The target is Hcp, the tube protein of the type VI secretion system, from Gammaproteobacteria.

Target sequence: MSMYINYQGIKGEANAKGHEDWIDVLSLDWGVSRAINSTTGTRQNREATSPNISEVTFTKLTDDSTPYLFREACTQGGKEVKIHLTKTADNLENYLEYTLTDCIVSNYMVSTDGERPIETISLSFTKIELRYTPHDNTGKAVSPISQIYNISKATME

Starting minibinder: NRLIRRLQRKLFRAVRAYVQLRRAARRAAGQGNSPAHRRRRRMYRRSLRGLRRYIRFLLRMIRRARRRANQ

A model of the two together, with the target as the first chain:
């Protein structure tokens, strides 16, 4: 599996077929949570709050994208970010894709110890599309499935 | 085998990043407890978790590729 980010208008150093000039990503982390409340002493009902979608956090080595991501952390952006997870390095087929709408870099951290710096970046966004591409028993891609959650409106789309 | 070499390069890069961030996280643990310090520690924890998962994935893929090369 490989992970690539296309940050609108910003070129990275990835050189893989299908992801040229994307940002080569080392790690990716995000999630969804919500509180589920149960009433005791009455008929059992569960109430759920609206989902809380975390910021996306990723790590990369310093590359050509670095000055521009630093600039994004200092400005009010609003750019599209695409994140692709590939099934294998030699297949280059995406099995998982995220599209983040209206992204702002909310955190930019750098760690260096005399080697190539490692950058940790958090993205805030107003909408997320998750697209999954299943593969059958022969390894062939089948029709993808997409879900879109709009955080600003607190609804699926 | 070109696939195995690609996976090994990704693995070395991920392990190096993990070691470096773990050192940074240990330093951050000693720096105080302001809201900014706590946010920094949370970001390190998330990044380290992601790197561990990726390293485990790469090790599995290398094992698969080696088994295929031996068949």
């Amino acid at each position: 599996m490989s992970m690539y980010i296309n940050y609108q208008g910003i070129k990275g150093e990835a050189n893989a077929k299908g992801h040229e000039d994307w940002i080569d990503v080392l790690s990716l982390d995000w999630g969804v949570s919500r509180a589920i409340n149960s009433t005791t002493g009455t008929r059992q009902n569960r109430e759920a709050t609206s989902p809380n979608i975390s910021e996306v956090t990723f790590t990369k080595l310093t590359d050509d994208s670095t000055p521009y991501l630093f600039r994004e952390a200092c400005t009010q952006g609003g750019k599209e970010v695409k994140i692709h997870l590939t099934k294998t390095a030699d297949n280059l087929e995406n099995y998982l894709e995220y599209t983040l709408t209206d992204c702002i870099v909310s955190n930019y951290m750098v760690s260096t110890d005399g080697e190539r710096p490692i950058e940790t970046i958090s993205l805030s966004f107003t909408k997320i599309e998750l697209r999954y591409t299943p593969h059958d028993n022969t390894g062939k891609a089948v029709s993808p499935i997409s879900q879109i959650y709009n955080i600003s409106k607190a609804t699926m789309e | 085998n070109r696939l195995i070499r690609r996976l090994q390069r990704k693995l070395f890069r991920a392990v190096r990043a993990y070691v470096q961030l773990r050192r940074a996280a240990r330093r951050a643990a000693g720096q105080g407890n302001s809201p900014a310090h706590r946010r920094r520690r949370r970001m390190y924890r998330r990044s380290l978790r992601g790197l561990r998962r990726y390293i485990r994935f790469l090790l599995r893929m290398i094992r698969r590729a080696r088994r295929r090369a031996n068949q």

All structures and binding changes described here come from computation, with nothing measured in the lab.

The first round changes Y to N at position 44, and the complex is predicted to be more loosely bound. In the starting design, our first template, Y44 on the binder's second helix rests against the target's M109. The variant yields no reliable pose, so its contacts cannot be read. A short, polar amide is probably a poor replacement for an aromatic ring beside methionine.

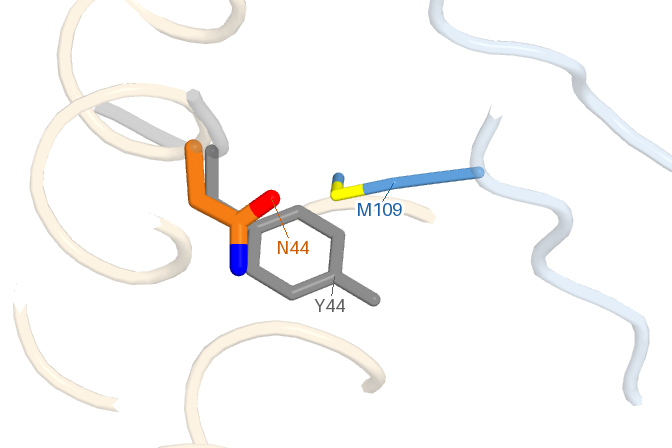
Y to N at position 44, overlaid on the template's pose near M109, with the old side chain gray, the new one orange and target residues blue. The close-ups each come from a single predicted structure, whose polar contacts are dashed; the text counts only contacts that most of the models share.

Substituting L to G at position 21 lowers predicted affinity. L21, on the first helix, lies against the target's I118, and the variant cannot be placed with confidence. Glycine removes the hydrophobic side chain and also tends to destabilize helices, so either effect could be responsible.

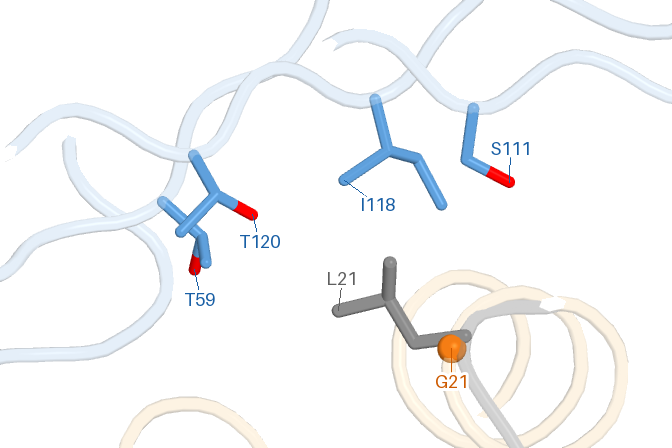
L to G at position 21, overlaid on the template's pose, with target residues T59, S111, I118 and T120.

Changing A to F at position 17 is expected to weaken binding. A17 sits one turn from L21 and also meets the target's I118. With phenylalanine there is no trustworthy pose. Where a methyl group already reaches the target, there may simply be no room for a ring.

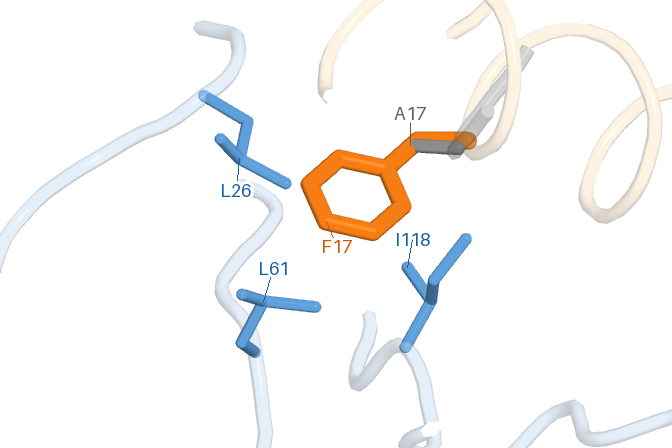
A to F at position 17, with target residues L26, L61 and I118.

Carrying S to A at position 47, the binder is predicted to bind worse than the template. S47, on the second helix, only grazes the target's S27, T57, T59 and T120, and the variant's placement is uncertain. Such light contacts explain little, although a hydroxyl plausibly suits these polar neighbors.

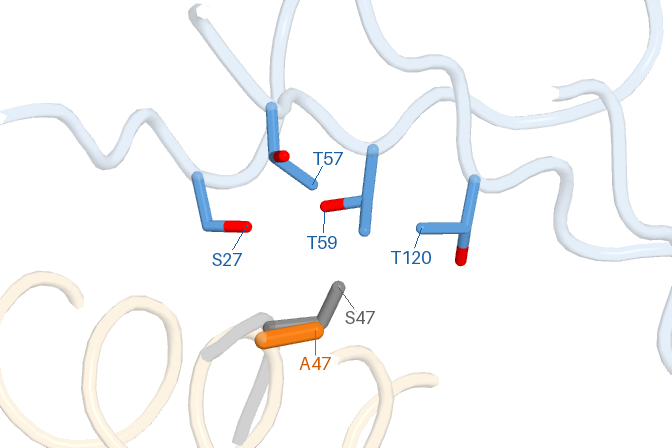
S to A at position 47, overlaid on the template's pose, with target residues S27, T57, T59 and T120.

With A to I at position 24 and R to E at position 39, the binder is predicted to hold the target more firmly. A24 hardly reaches the target's S111, whereas I24 lies against S111, T112 and D113. Nearby, the binder's Q20 trades a hydrogen bond to the S111 backbone for bonds to T112 and the backbones of D113 and E115. On the second helix, R39 bonds to the target's S106 backbone and leans on N107, while E39 only brushes N107. The binder's R49 also loses its salt bridge to the target's D29. A closer fit against the loop is a plausible cause of the gain, but neither substitution is tested alone. This design becomes the template.

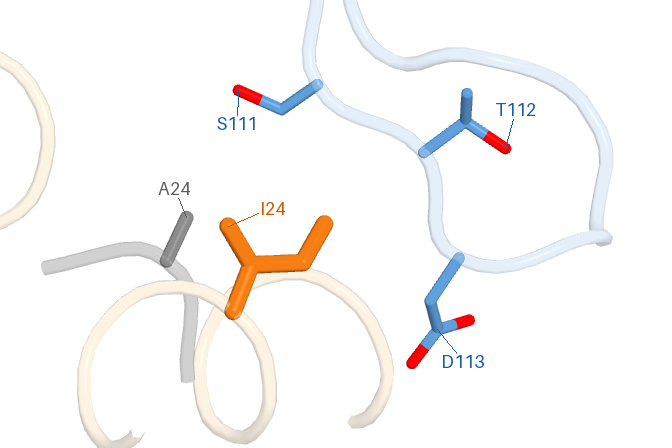
A to I at position 24, with target residues S111, T112 and D113.

With I to L at position 24, the complex appears more loosely bound in the model. Leucine keeps the contacts with the target's S111 and T112 but misses D113. Gains elsewhere, including the restored R49 salt bridge, do not compensate. The two side chains are isomers, so shape probably matters here, and I24 stays.

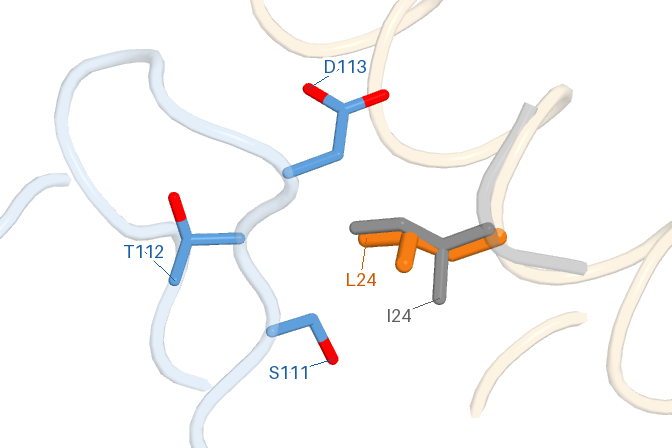
I to L at position 24, with target residues S111, T112 and D113.

The substitution of R to Y at position 13 severely compromises predicted affinity. R13, on the first helix, lies on the target's L61 but also near its R116, so removing the charge might look helpful. Yet no dependable pose emerges. Perhaps a flexible chain fits here where a rigid ring cannot.

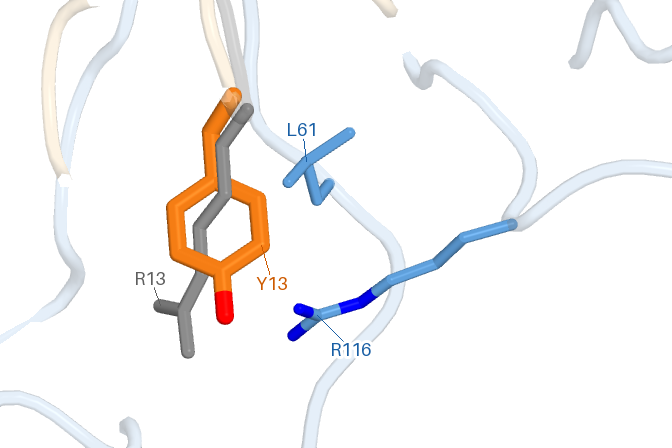
R to Y at position 13, with target residues L61 and R116.

Changing R to K at position 40 is expected to weaken binding. Both side chains extend from the second helix to the target's M109, and both are positive, so the contacts do not explain the loss. Arginine's broad, flat tip may cover the methionine better.

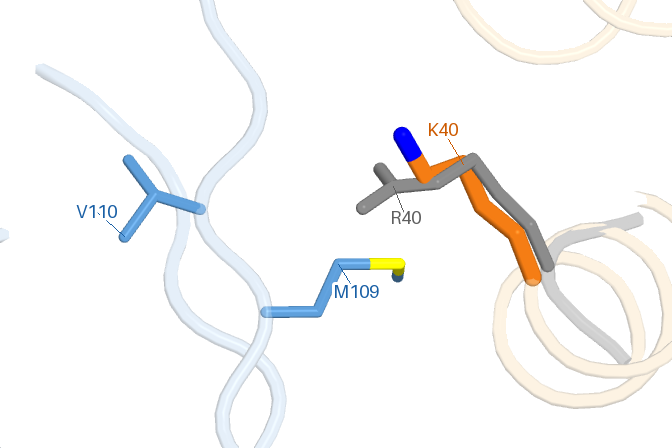
R to K at position 40, with target residues M109 and V110.

Carrying R to Y at position 27, the binder is predicted to bind far worse than the template. R27, on the first helix, forms a salt bridge with the target's D113. Tyrosine cannot supply that charge, and the model no longer settles on a pose, which suggests that this acidic loop needs a positive partner.

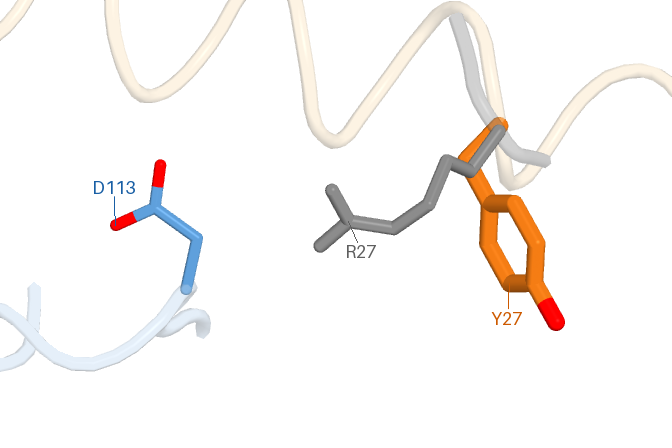
R to Y at position 27, with target residue D113.

With R to Q at position 6, the binder's predicted hold on the target is much less firm. R6, near the start of the first helix, donates a hydrogen bond to the backbone of the target's A89. The variant has no reliable pose. Glutamine can donate such bonds too, so reach or charge may be what it lacks.

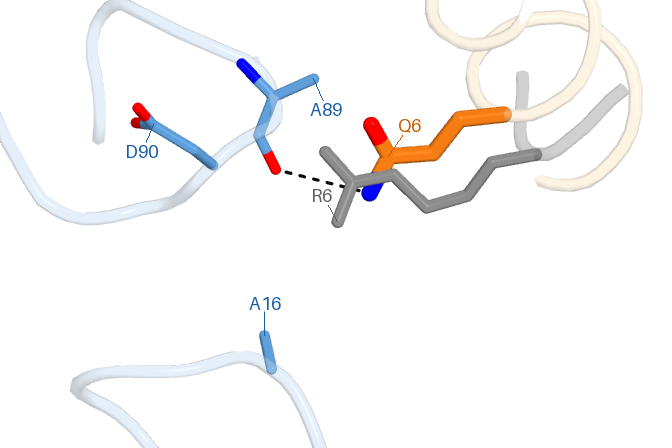
R to Q at position 6, with target residues A16, A89 and D90.

With S to Q at position 47, the modelled complex seems more loosely bound. In the current template, S47 hydrogen-bonds to the target's T120. Glutamine bonds to S27 instead and presses on T59 and T120, while the binder's Q20 and I24 lose their packing against D113 and R46 loses a bond to T57. Since alanine also fares worse, this site may prefer something both small and polar.

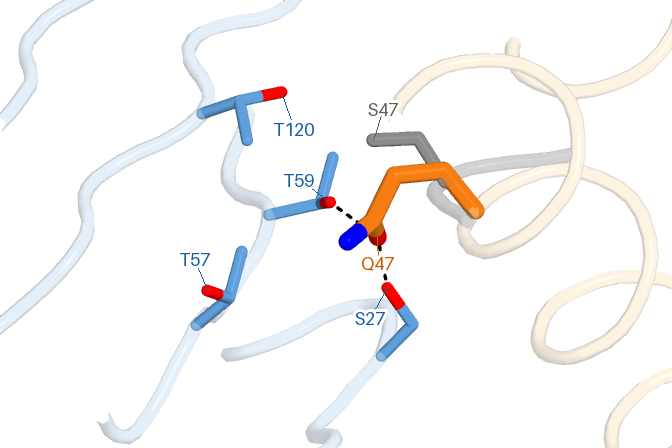
S to Q at position 47, with target residues S27, T57, T59 and T120.

Combining L to A at position 3 with R to I at position 6 sharply reduces predicted affinity. In the template, L3 rests on the target's D90 and R6 bonds to the A89 backbone. The variant cannot be docked convincingly. Losing arginine could be enough, given the glutamine result, so the role of L3 remains open.

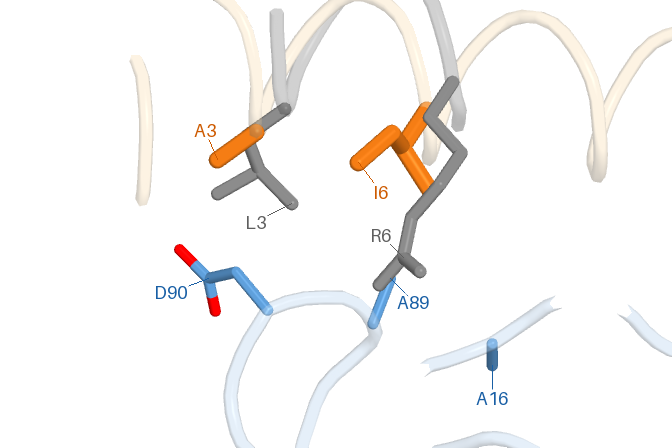
L to A at position 3 and R to I at position 6, with target residues A16, A89 and D90.

Changing M to E at position 61 is expected to improve binding greatly. M61, late in the second helix, scarcely meets the target's M1. Glutamate lies against T88 and A89 and hydrogen-bonds to the A89 backbone, and the binder's F57 now reaches T88 and A89 as well. Anchoring this loop seems to outweigh the like charge of nearby D90 and the loss of the bonds from the binder's R46 and S47. This variant is the new template.

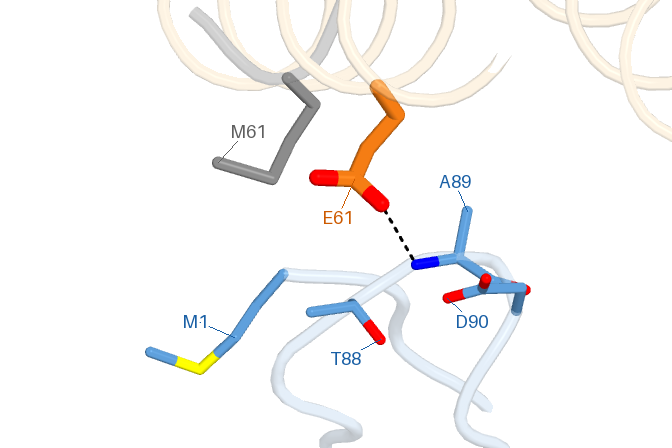
M to E at position 61, with target residues M1, T88, A89 and D90.

Carrying E to F at position 39, the binder is predicted to bind better than the template. E39 has no consistent contact with the target, whereas phenylalanine settles against N107. The ring probably adds useful buried surface by covering the flat amide. F39 is carried forward.

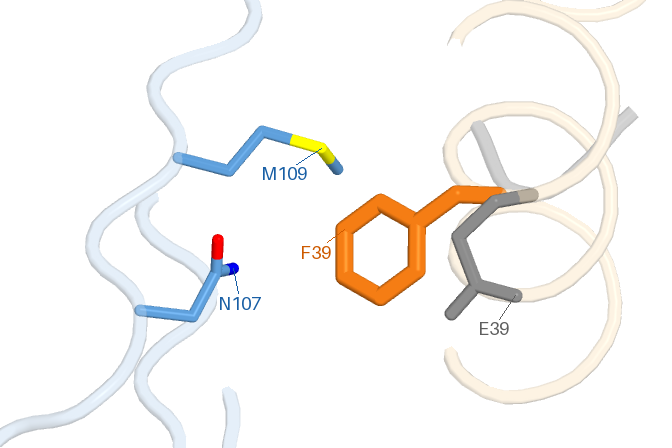
E to F at position 39, with target residues N107 and M109.

With Y to N at position 44 and Y to R at position 54, the binder is predicted to hold the target far less firmly. N44 only skims the target's M109, in keeping with the first round's loss. Y54, also on the second helix, lies on the target's L26. Arginine keeps that contact and adds a salt bridge to D24, but the binder's L21, R46 and R64 lose packing. This round cannot divide the blame between the substitutions.

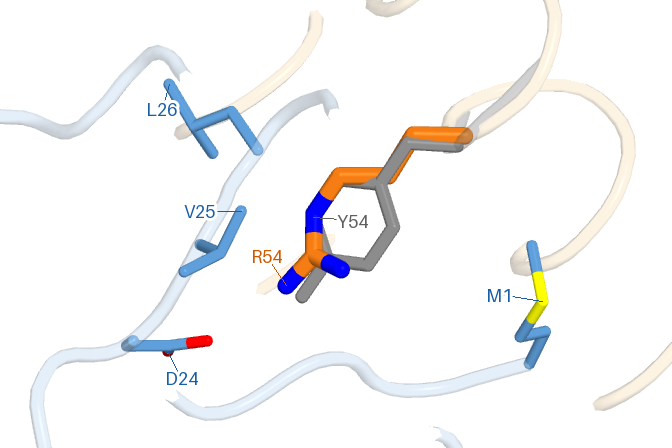
Y to R at position 54, with target residues M1, D24, V25 and L26.

With R to K at position 13 and Y to R at position 54, the complex is computed to be more loosely bound. R13 in this template sits near the target's R116, while K13 rests on L61. R54 still meets L26. Elsewhere, the binder's K10 loses its salt bridge to the target's D24, and F57 and E61 slip off T88. Those losses may explain the decline, though lysine's own effect is unclear.

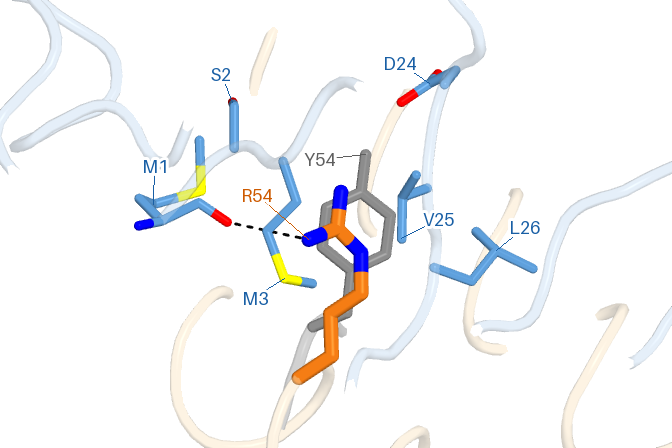
Y to R at position 54, with target residues M1, S2, M3, D24, V25 and L26.

The single substitution of Y to R at position 54 cuts predicted affinity sharply. Arginine touches the target's L26, forms a salt bridge with D24 and bonds to the V25 backbone, yet the binder's R64 loses hold of T88 and D90. New polar contacts do not guarantee a gain: the ring probably suits L26 better and helps keep the helix seated. This substitution alone could account for the losses in both preceding rounds.

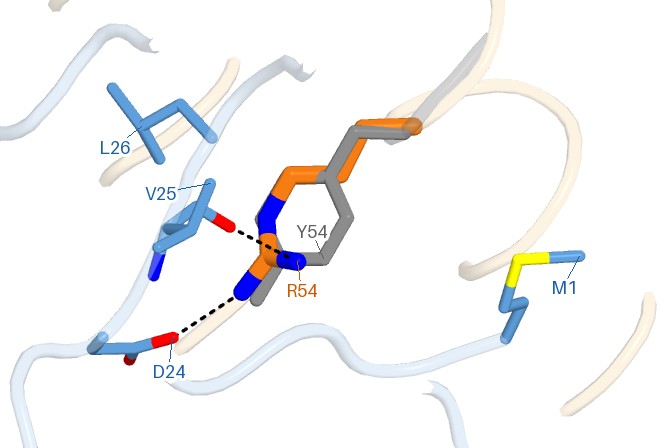
Y to R at position 54 on its own, with target residues M1, D24, V25 and L26.

Pairing S to G at position 47 with Y to R at position 54 is expected to weaken binding greatly. Like serine in this template, G47 makes only faint contact with the target's T59 and T120. The binder shifts, and R54 leaves L26 for M3 and the M1 backbone. The binder's L3 and L7 come away from the target's D90 and A89, and K10 trades D24 for S2. Since R54 is so costly alone, glycine's share cannot be judged.

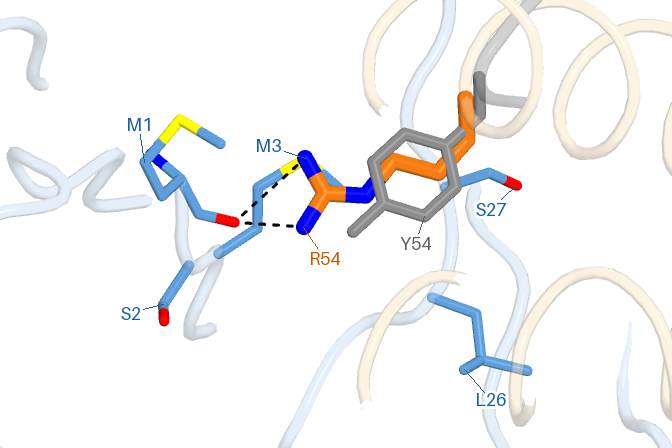
Y to R at position 54, with the old binder overlaid on the new pose and target residues M1, S2, M3, L26 and S27.

The best design overall differs from the start by A to I at position 24, R to F at position 39 (by way of E) and M to E at position 61. It has a confidently modelled interface and is predicted to bind far better than the starting design.

Final sequence: NRLIRRLQRKLFRAVRAYVQLRRIARRAAGQGNSPAHRFRRRMYRRSLRGLRRYIRFLLREIRRARRRANQ

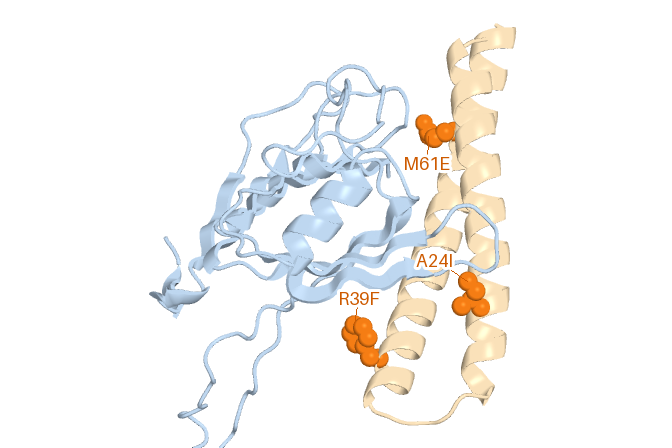
The final complex, with the target pale blue, the binder pale orange and the side chains that differ from the start as orange spheres.

For this target, the predictions favor two helices that cover the strands and grip the loops on either side. Over the strands, they favor small A17 and hydrophobic L21 against the target's I118, R40 and Y44 against M109, aromatic F39 against N107, Y54 against L26, and small, polar S47 near T120. At the target loop from T112 to R116, they favor branched I24 for fit and positive R27 for D113, alongside hydrogen bonds from Q20 and salt bridges from R16 and R23, three positions left untested. At the loop from T88 to D90, they favor E61 bonding to the backbone, supported by F57 and R64, with arginine retained at position 6.

The predictions argue against the aromatic rings tried at binder positions 13, 17 and 27, against shrinking L21 or Y44, and against arginine at position 54, even when it makes a new salt bridge. Even conservative swaps, such as leucine at 24 or lysine at 40, are expected to cost affinity.